Q: The target is a DUF892 family protein from Alphaproteobacteria: MTDLEDRLERFETLTAECELITQLATDSTKREFYLKLAEQCRQLAVDLRQEIATKADATKTAATKAAA
The starting binder is a nanobody, with both chains numbered sequentially: QVQLQESGGGLVQAGGSLRLSCAASGRTSNINGSGWFRQAPGKEREFVATILLILQPTYYTDSVKGRFTISRDNAKNTVYLQMNSLKPDDTAVYYCAAATYPRGIIFESKTYNYWGQGTQVTVSS

Structure prediction before any mutation:
């Protein structure tokens, strides 16, 4: 598992924790705080997924060139 | 394949304290939530406390709030339950539980994938 994949897993777990905290919160200030944090973590995970996909495509292209 | 081992149970007088430990071994990297359930004779297993992995929020059933504290030592893969001001109603077998991905209701036993064998806590009056 690469360093980027390790970071993605951590942000996905953190997002899930924030979502659970939001669902269980009875205080509206706490709920709003963790909802915002979950949104930020989701966006970071999206960005990491895109970076991983971009690097996977670059590796695949390089491997195809080497075989040709 | 996670194995959970409880320790620290026993007999104690009302008002006393016990500290339960739950050591996890095996593929612990997939565990994202850990907690304690208890089962008194003739009753269903009930939620006591849980702690999540990263932010470590804690959740307790109402009857133990202010008396019990759940904590986690990630370096040791161990979860603790500090039980203070014990009452006879706290008498039960206490089970450690762990969840791979705590989707759903963390207060329900079905959310937890791995279970210890249980440790008896007896609180005498």
């Amino acid at each position: 598992m690469t360093d980027l994949e390790d970071r993605l897993e951590r942000f996905e777990t953190l997002t899930a924790e924030c979502e659970l905290i939001t669902q269980l919160a009875t205080d509206s200030t706490k709920r709003e705080f963790y909802l915002k944090l979950a949104e930020q973590c989701r966006q970071l995970a999206v960005d990491l997924r895109q970076e991983i996909a971009t690097k996977a495509d670059a590796t695949k292209t390089a491997a195809t060139k080497a075989a040709a | 394949q996670v194995q959970l081992q409880e320790s620290g149970g026993g007999l104690v007088q009302a008002g006393g304290s016990l500290r339960l430990s739950c050591a996890a071994s095996g593929r612990t990297s997939n565990i994202n939530g850990s907690g304690w359930f208890r089962q008194a004779p003739g009753k269903e297993r009930e939620f006591v406390a849980t702690i999540l992995l990263i932010l470590q929020p804690t959740y307790y059933t109402d009857s133990v709030k202010g008396r019990f504290t759940i904590s986690r030592d990630n370096a040791k893969n161990t979860v603790y339950l500090q039980m203070n001001s014990l009452k006879p109603d706290d008498t039960a077998v206490y089970y450690c539980a762990a969840a791979t991905y705590p989707r759903g209701i963390i207060f329900e036993s079905k959310t937890y994938n791995y279970w210890g064998q249980g440790t008896q806590v007896t609180v005498s009056s």

A: All structures and outcomes here are computed predictions, untested by experiment.

Q: The first trial makes L53R in the binder's CDR2 loop and P102Y in CDR3. The starting design has no reliable pose, so the old contacts are unknown. Do these mutations weaken or strengthen predicted binding?

A: They strengthen it, and both are kept. Binder Arg53 forms a salt bridge with target Glu9, a hydrogen bond to Thr13 and a backbone hydrogen bond to Glu17. Binder Tyr102 lies against target Ala16, Glu17 and Leu20. Charge pairing, aromatic packing or both may settle the nanobody on this helix.

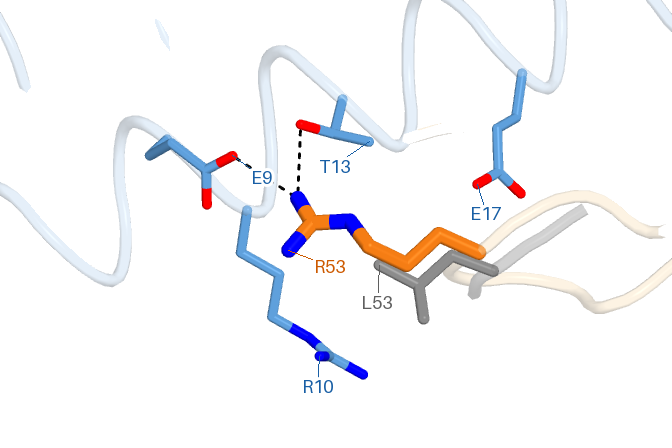
L53R is shown with the old side chain gray, the new one orange, and target Glu9, Arg10, Thr13 and Glu17 blue. In every panel, a dashed line is a polar contact in that particular model; a bond that most other predictions lack is treated as absent in the text.

Q: Next come R53W, I54N, L55F and I105F. Binder Arg53 pairs with target Glu9, Ile54 touches target Arg10, Thr13, Leu14 and Glu17, Leu55 meets target Leu14, and Ile105 has no lasting contact. Could these give a tighter hold?

A: No, the predicted hold is looser, and they are dropped. The binder can no longer be placed reliably. Losing the salt bridge or the nonpolar side chain at 54 may contribute.

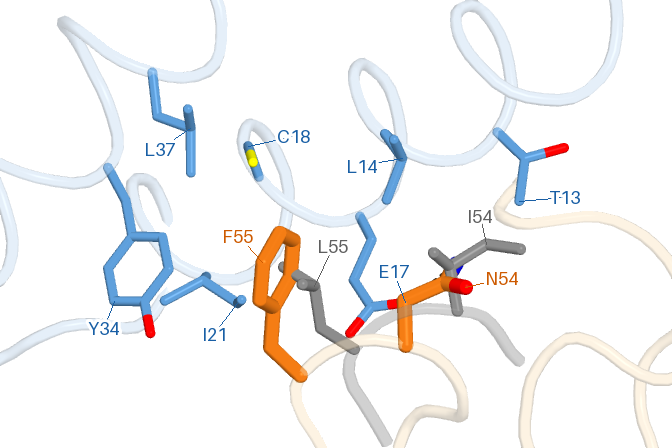
L55F and I54N are shown near target Thr13, Leu14, Glu17 and Ile21.

Q: Binder Leu55 touches target Leu14 and makes a backbone hydrogen bond to Glu17. Does L55I favour binding or disfavour it?

A: Neither, the predictions suggest, so leucine stays. Isoleucine keeps those contacts and reaches target Ile21 and Tyr34, but binder Ile54 loses target Arg10. The gain and loss may cancel.

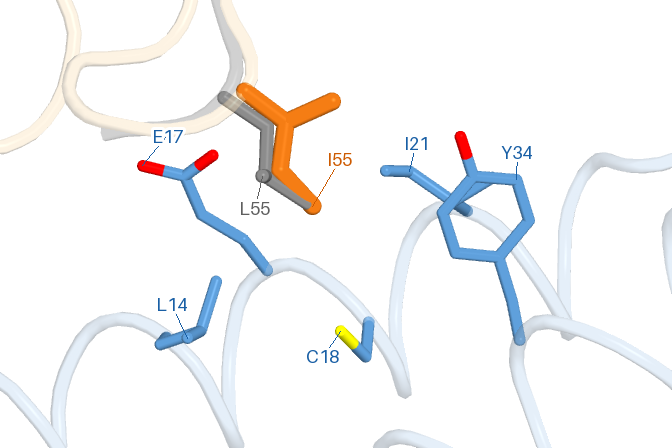
L55I is shown with target Leu14, Glu17, Cys18, Ile21 and Tyr34.

Q: Binder Leu52 and Tyr102 both rest on target Glu17 and Leu20, and the tyrosine also on Ala16. Do L52T and Y102L weaken or strengthen binding?

A: They weaken predicted binding, and neither is kept. No dependable pose remains. Both side chains shrink, perhaps leaving too little cover over their shared patch.

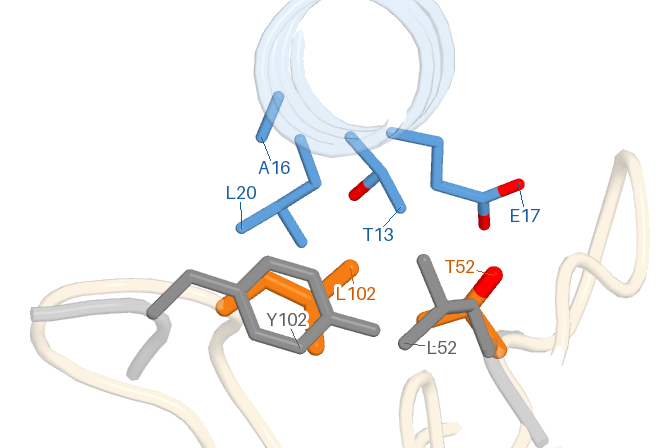
Y102L and L52T are shown with target Thr13, Ala16, Glu17 and Leu20.

Q: Take I54L, L55I, Y59W and R103S. Binder Ile54 and Leu55 sit around target Leu14, Tyr59 touches target Leu24, and Arg103 has no steady partner. Could these tighten the hold?

A: Yes, the modelled hold is tighter, and all four carry forward. Binder Leu54 covers target Arg10, Thr13 and Leu14, while Ile55 and Trp59 both gain target Ile21. Binder Ser103 grazes target Leu20, and Tyr102 gains target Thr13. Broader hydrophobic packing is a plausible cause, though no single mutation can be credited.

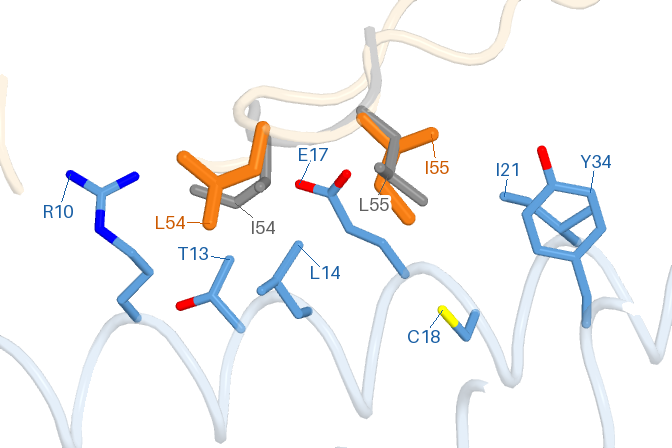
I54L and L55I are shown near target Arg10, Thr13, Leu14, Glu17 and Ile21.

Q: Binder Ile55 now touches target Leu14, Glu17 and Ile21. Binder Tyr102 spans target Thr13, Ala16 and Leu20 and hydrogen-bonds to Glu17. Do I55T and Y102R favour binding or disfavour it?

A: They strongly disfavour it in the prediction and are discarded. Binder Thr55 hydrogen-bonds to target Glu17 but loses the packing. Binder Arg102 gains a salt bridge with target Glu9 while leaving Glu17 and Leu20. The new polar bonds apparently cannot replace the lost nonpolar contact.

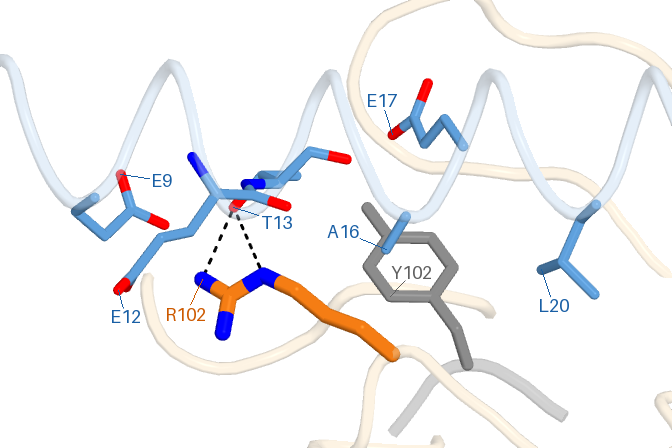
Y102R is shown with target Glu9, Glu12, Thr13, Ala16, Glu17 and Leu20.

Q: Binder Arg53 bonds to target Glu9, Thr13 and Glu17, and Ser103 brushes target Leu20. Do R53F and S103R weaken or strengthen binding?

A: They greatly weaken predicted binding and are dropped. Binder Phe53 keeps only the backbone bond to target Glu17, and Arg103 finds no partner, although binder Asn32 gains target Thr13. The likely cost is that phenylalanine can neither pair with a charge nor replace arginine's side-chain hydrogen bond.

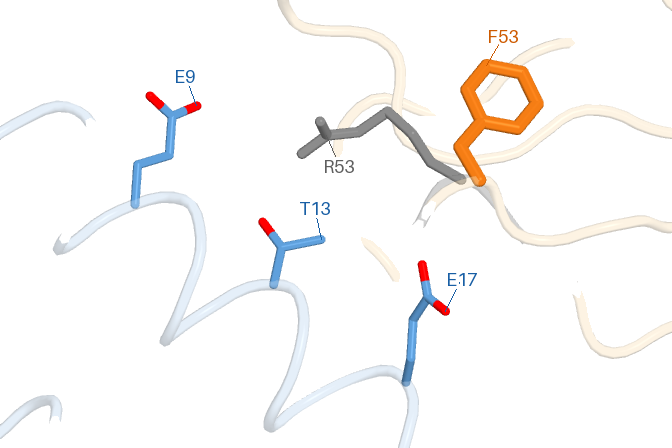
R53F is shown with target Glu9, Thr13 and Glu17.

Q: Binder Ile105 makes no lasting contact with the target. Could I105G give a tighter hold?

A: Yes, a tighter hold is predicted, making this the best design so far. Glycine makes no steady contact either. Binder Leu52 loses target Leu20, and Tyr102 loses target Thr13 and its hydrogen bond to Glu17. The contacts don't explain the gain, though glycine may let CDR3 bend more comfortably.

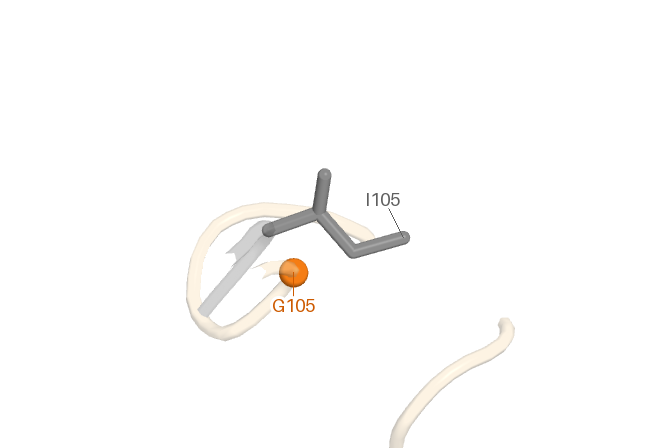
I105G is shown with no target residue near enough to draw.

Q: Binder Arg53 pairs with target Glu9, Leu54 covers target Arg10, Thr13 and Leu14, and Phe107 meets target Leu24. Do R53K, L54K and F107W favour binding or disfavour it?

A: They heavily disfavour predicted binding, and none is kept. The pose becomes uncertain. Lysine at 54 would bring positive charge near target Arg10 and Leu14, a plausible penalty, but the other mutations could also matter.

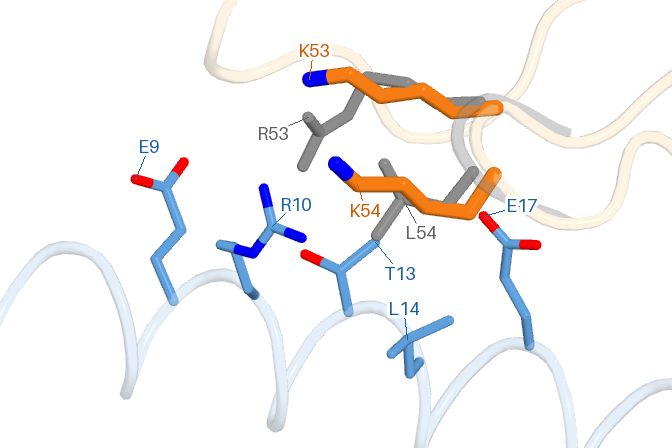
L54K and R53K are shown with target Glu9, Arg10, Thr13, Leu14 and Glu17.

Q: Binder Leu52 rests against target Glu17. Does L52T alone weaken or strengthen binding?

A: It sharply weakens computed binding, so this trial is set aside. Threonine still touches target Glu17 and adds a hydrogen bond to it, while binder Leu54 loses target Arg10. These small changes don't readily explain so large a drop.

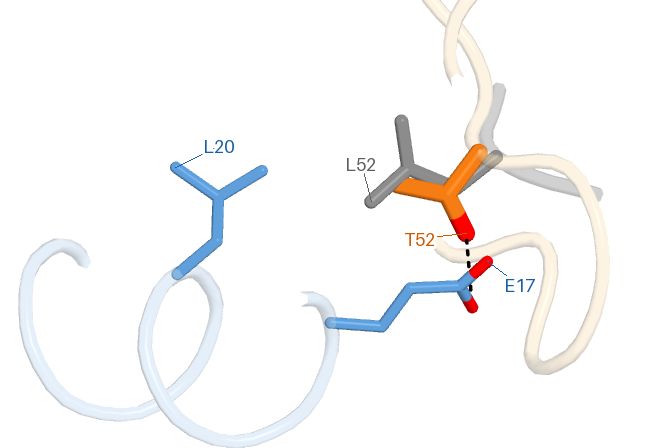
L52T is shown with target Glu17 and Leu20.

Q: Binder Asn32, in CDR1, skims target Thr13, while the side chain of binder Arg53 engages target Glu9 and Thr13. Could N32Q and R53S tighten the hold?

A: No, the expected hold is far looser, and both are dropped. Binder Gln32 only brushes target Thr13 and Glu17, and Ser53 retains just the backbone bond to Glu17. Nearby packing also shifts, but losing arginine's reach and charge is the likelier cause.

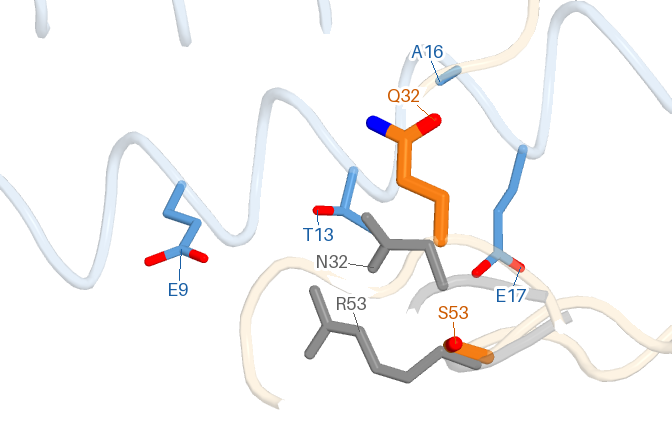
R53S and N32Q are shown with target Glu9, Thr13, Ala16 and Glu17.

Q: Binder Leu54 nestles against target Arg10, Thr13 and Leu14. Does L54N favour binding or disfavour it?

A: It strongly disfavours predicted binding, so leucine stays. This mutation alone leaves no trustworthy pose. Asparagine is close to leucine in size but polar, which suggests that this spot needs a hydrophobic side chain.

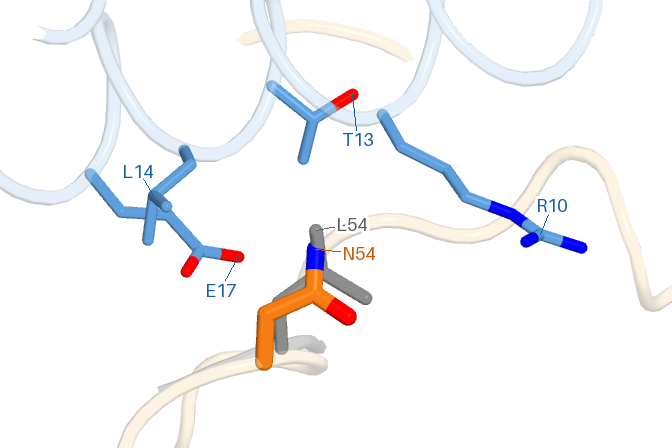
L54N is shown with target Arg10, Thr13, Leu14 and Glu17.

Q: Now L52T comes with P57A and T100R. Binder Leu52 touches target Glu17, Pro57 touches target Ile21, and Thr100 has no steady partner. Do they weaken or strengthen binding?

A: They strengthen modelled binding, and all three carry forward. Binder Thr52 hydrogen-bonds to target Glu17, Ala57 still meets target Ile21, and Arg100 makes no lasting contact. Since L52T alone fares badly, its effect seems to depend on its companions. Removing proline might relax CDR2, but the contacts don't establish that.

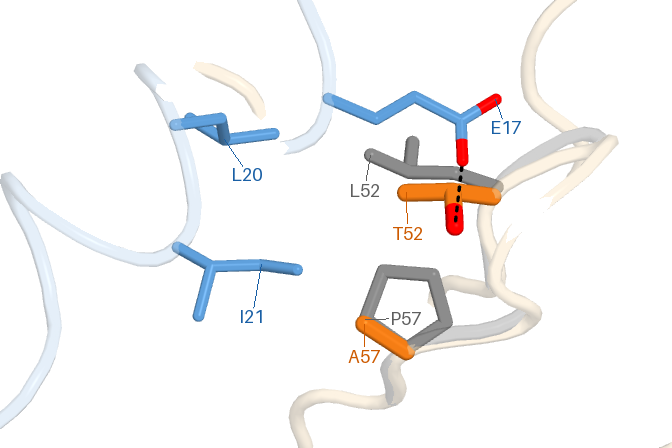
L52T and P57A are shown with target Glu17, Leu20 and Ile21.

Q: In this design binder Tyr102 leans on target Leu20, and Phe107 on target Leu24. Could Y102E and F107S give a tighter hold?

A: No, the predicted hold is much looser, and both rings stay. Neither replacement keeps a steady contact, probably because charged or small polar side chains cover these leucines poorly.

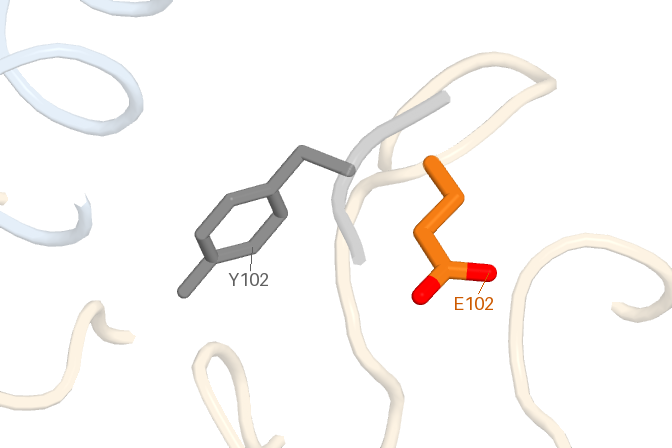
Y102E is shown with the old binder laid onto the new pose and no target residue near enough to draw.

Q: Binder Ile55 fits against target Leu14, Glu17 and Ile21, and Trp59 spans target Leu20, Ile21 and Leu24. Do I55F and W59Y favour binding or disfavour it?

A: They strongly disfavour computed binding and are discarded. The binder has no reliable placement. Earlier designs dock with Tyr59, whereas neither design with Phe55 docks clearly, so crowding at 55 is a reasonable but unproven explanation.

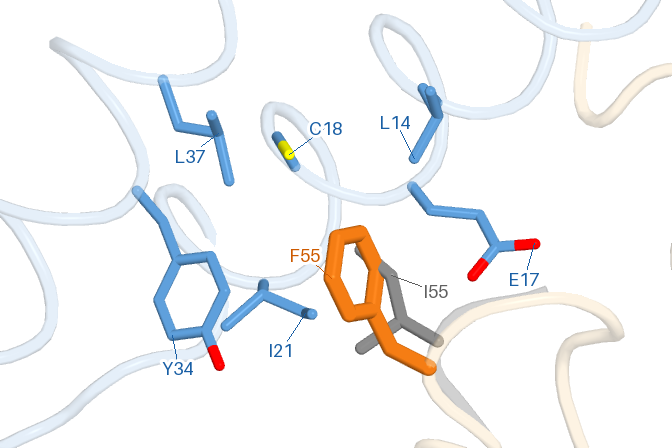
I55F is shown with target Leu14, Glu17, Cys18, Ile21, Tyr34 and Leu37.

Q: Binder Ala99 and Gly104, both in CDR3, have no steady target contacts. Do A99L and G104I weaken or strengthen binding?

A: They strengthen predicted binding, and both join the best design so far. Binder Ile104 reaches target Gln23 and Leu24, while Leu99 stays without a partner. The wider interface may help, as might an indirect effect of Leu99 on the loop.

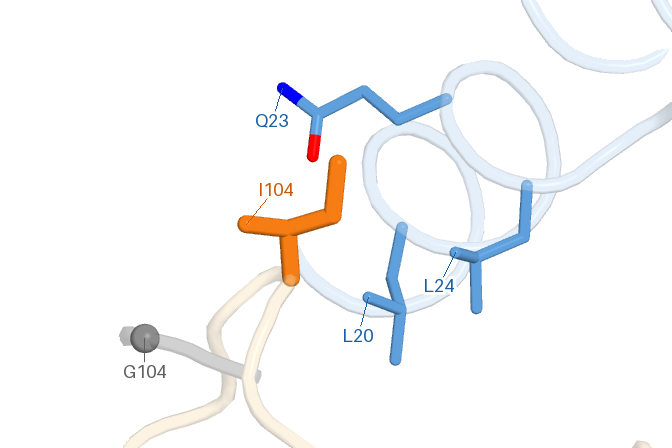
G104I is shown with target Leu20, Gln23 and Leu24, with the old binder laid onto the new pose.

Q: With binder Ile104 against target Gln23 and Leu24, could I104E tighten the hold?

A: No, the modelled hold stays similar, and isoleucine remains. Glutamate keeps target Gln23 but loses Leu24, suggesting that this position need not be hydrophobic.

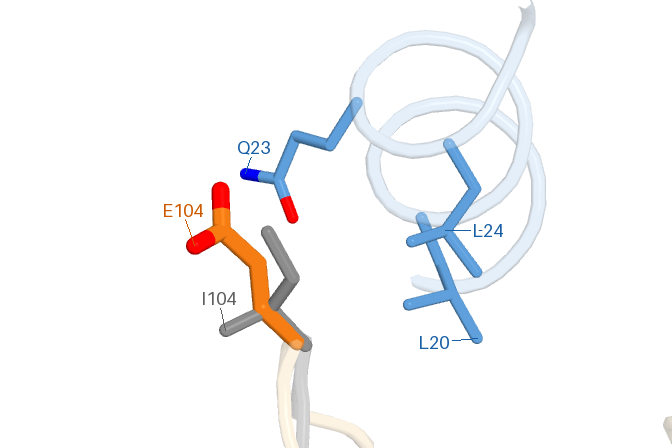
I104E is shown with target Leu20, Gln23 and Leu24.

Q: Consider I55L, Y102L, I106G and T111P. Binder Ile55 touches target Leu14, Glu17, Cys18 and Ile21, and Tyr102 covers target Ala16 and Leu20 and hydrogen-bonds to Glu17. Binder Ile106 grazes target Leu20 and Leu24, while Thr111 has no steady partner. Do these favour binding or disfavour it?

A: They greatly disfavour predicted binding, and none is kept. Binder Leu55 loses target Cys18 and Ile21, Leu102 keeps the packing without the hydrogen bond, and Gly106 and Pro111 make no lasting contact. These losses may add up, and the glycine or proline could also reshape CDR3.

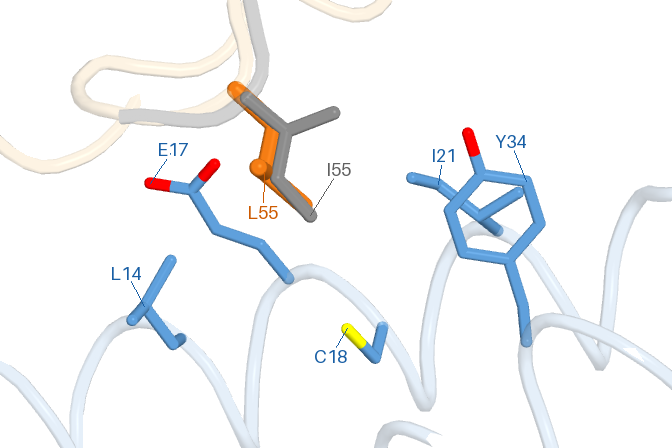
I55L is shown with target Leu14, Glu17, Cys18, Ile21 and Tyr34.

Q: Which design is best overall?

A: The one carrying L52T, L53R, I54L, L55I, P57A, Y59W, A99L, T100R, P102Y, R103S, G104I and I105G. It has a confidently modelled interface and is predicted to bind far better than the start.
Its sequence is: QVQLQESGGGLVQAGGSLRLSCAASGRTSNINGSGWFRQAPGKEREFVATITRLIQATWYTDSVKGRFTISRDNAKNTVYLQMNSLKPDDTAVYYCAALRYYSIGIFESKTYNYWGQGTQVTVSS

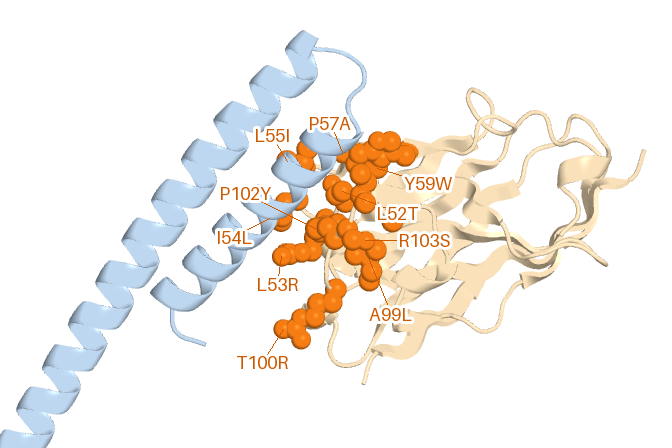
The whole final complex is shown with the target pale blue, the binder pale orange and side chains that differ from the start as orange spheres.

Q: What does this target want from a binder?

A: The predictions favour a CDR2 gathered around target Glu17, with backbone hydrogen bonds from binder positions 53 to 55. They favour arginine at 53 for target Glu9, leucine or isoleucine at 54 against target Arg10, Thr13 and Leu14, and a similar side chain at 55, where isoleucine also reaches target Ile21. Binder Trp59, Tyr102 and Phe107 supply aromatic cover for target Leu20, Ile21 and Leu24, with the tyrosine also bonding to Glu17. In the binder, glycine suits 105, position 104 accepts isoleucine or glutamate, and Thr52 is favoured only in company with Ala57 and Arg100.

The clearest predicted warnings are asparagine at 54 and L52T on its own. Combined mutations also argue against replacing Arg53, Tyr102 or Phe107, putting a bulky ring or polar side chain at 55, and trading hydrophobic packing for extra polar bonds.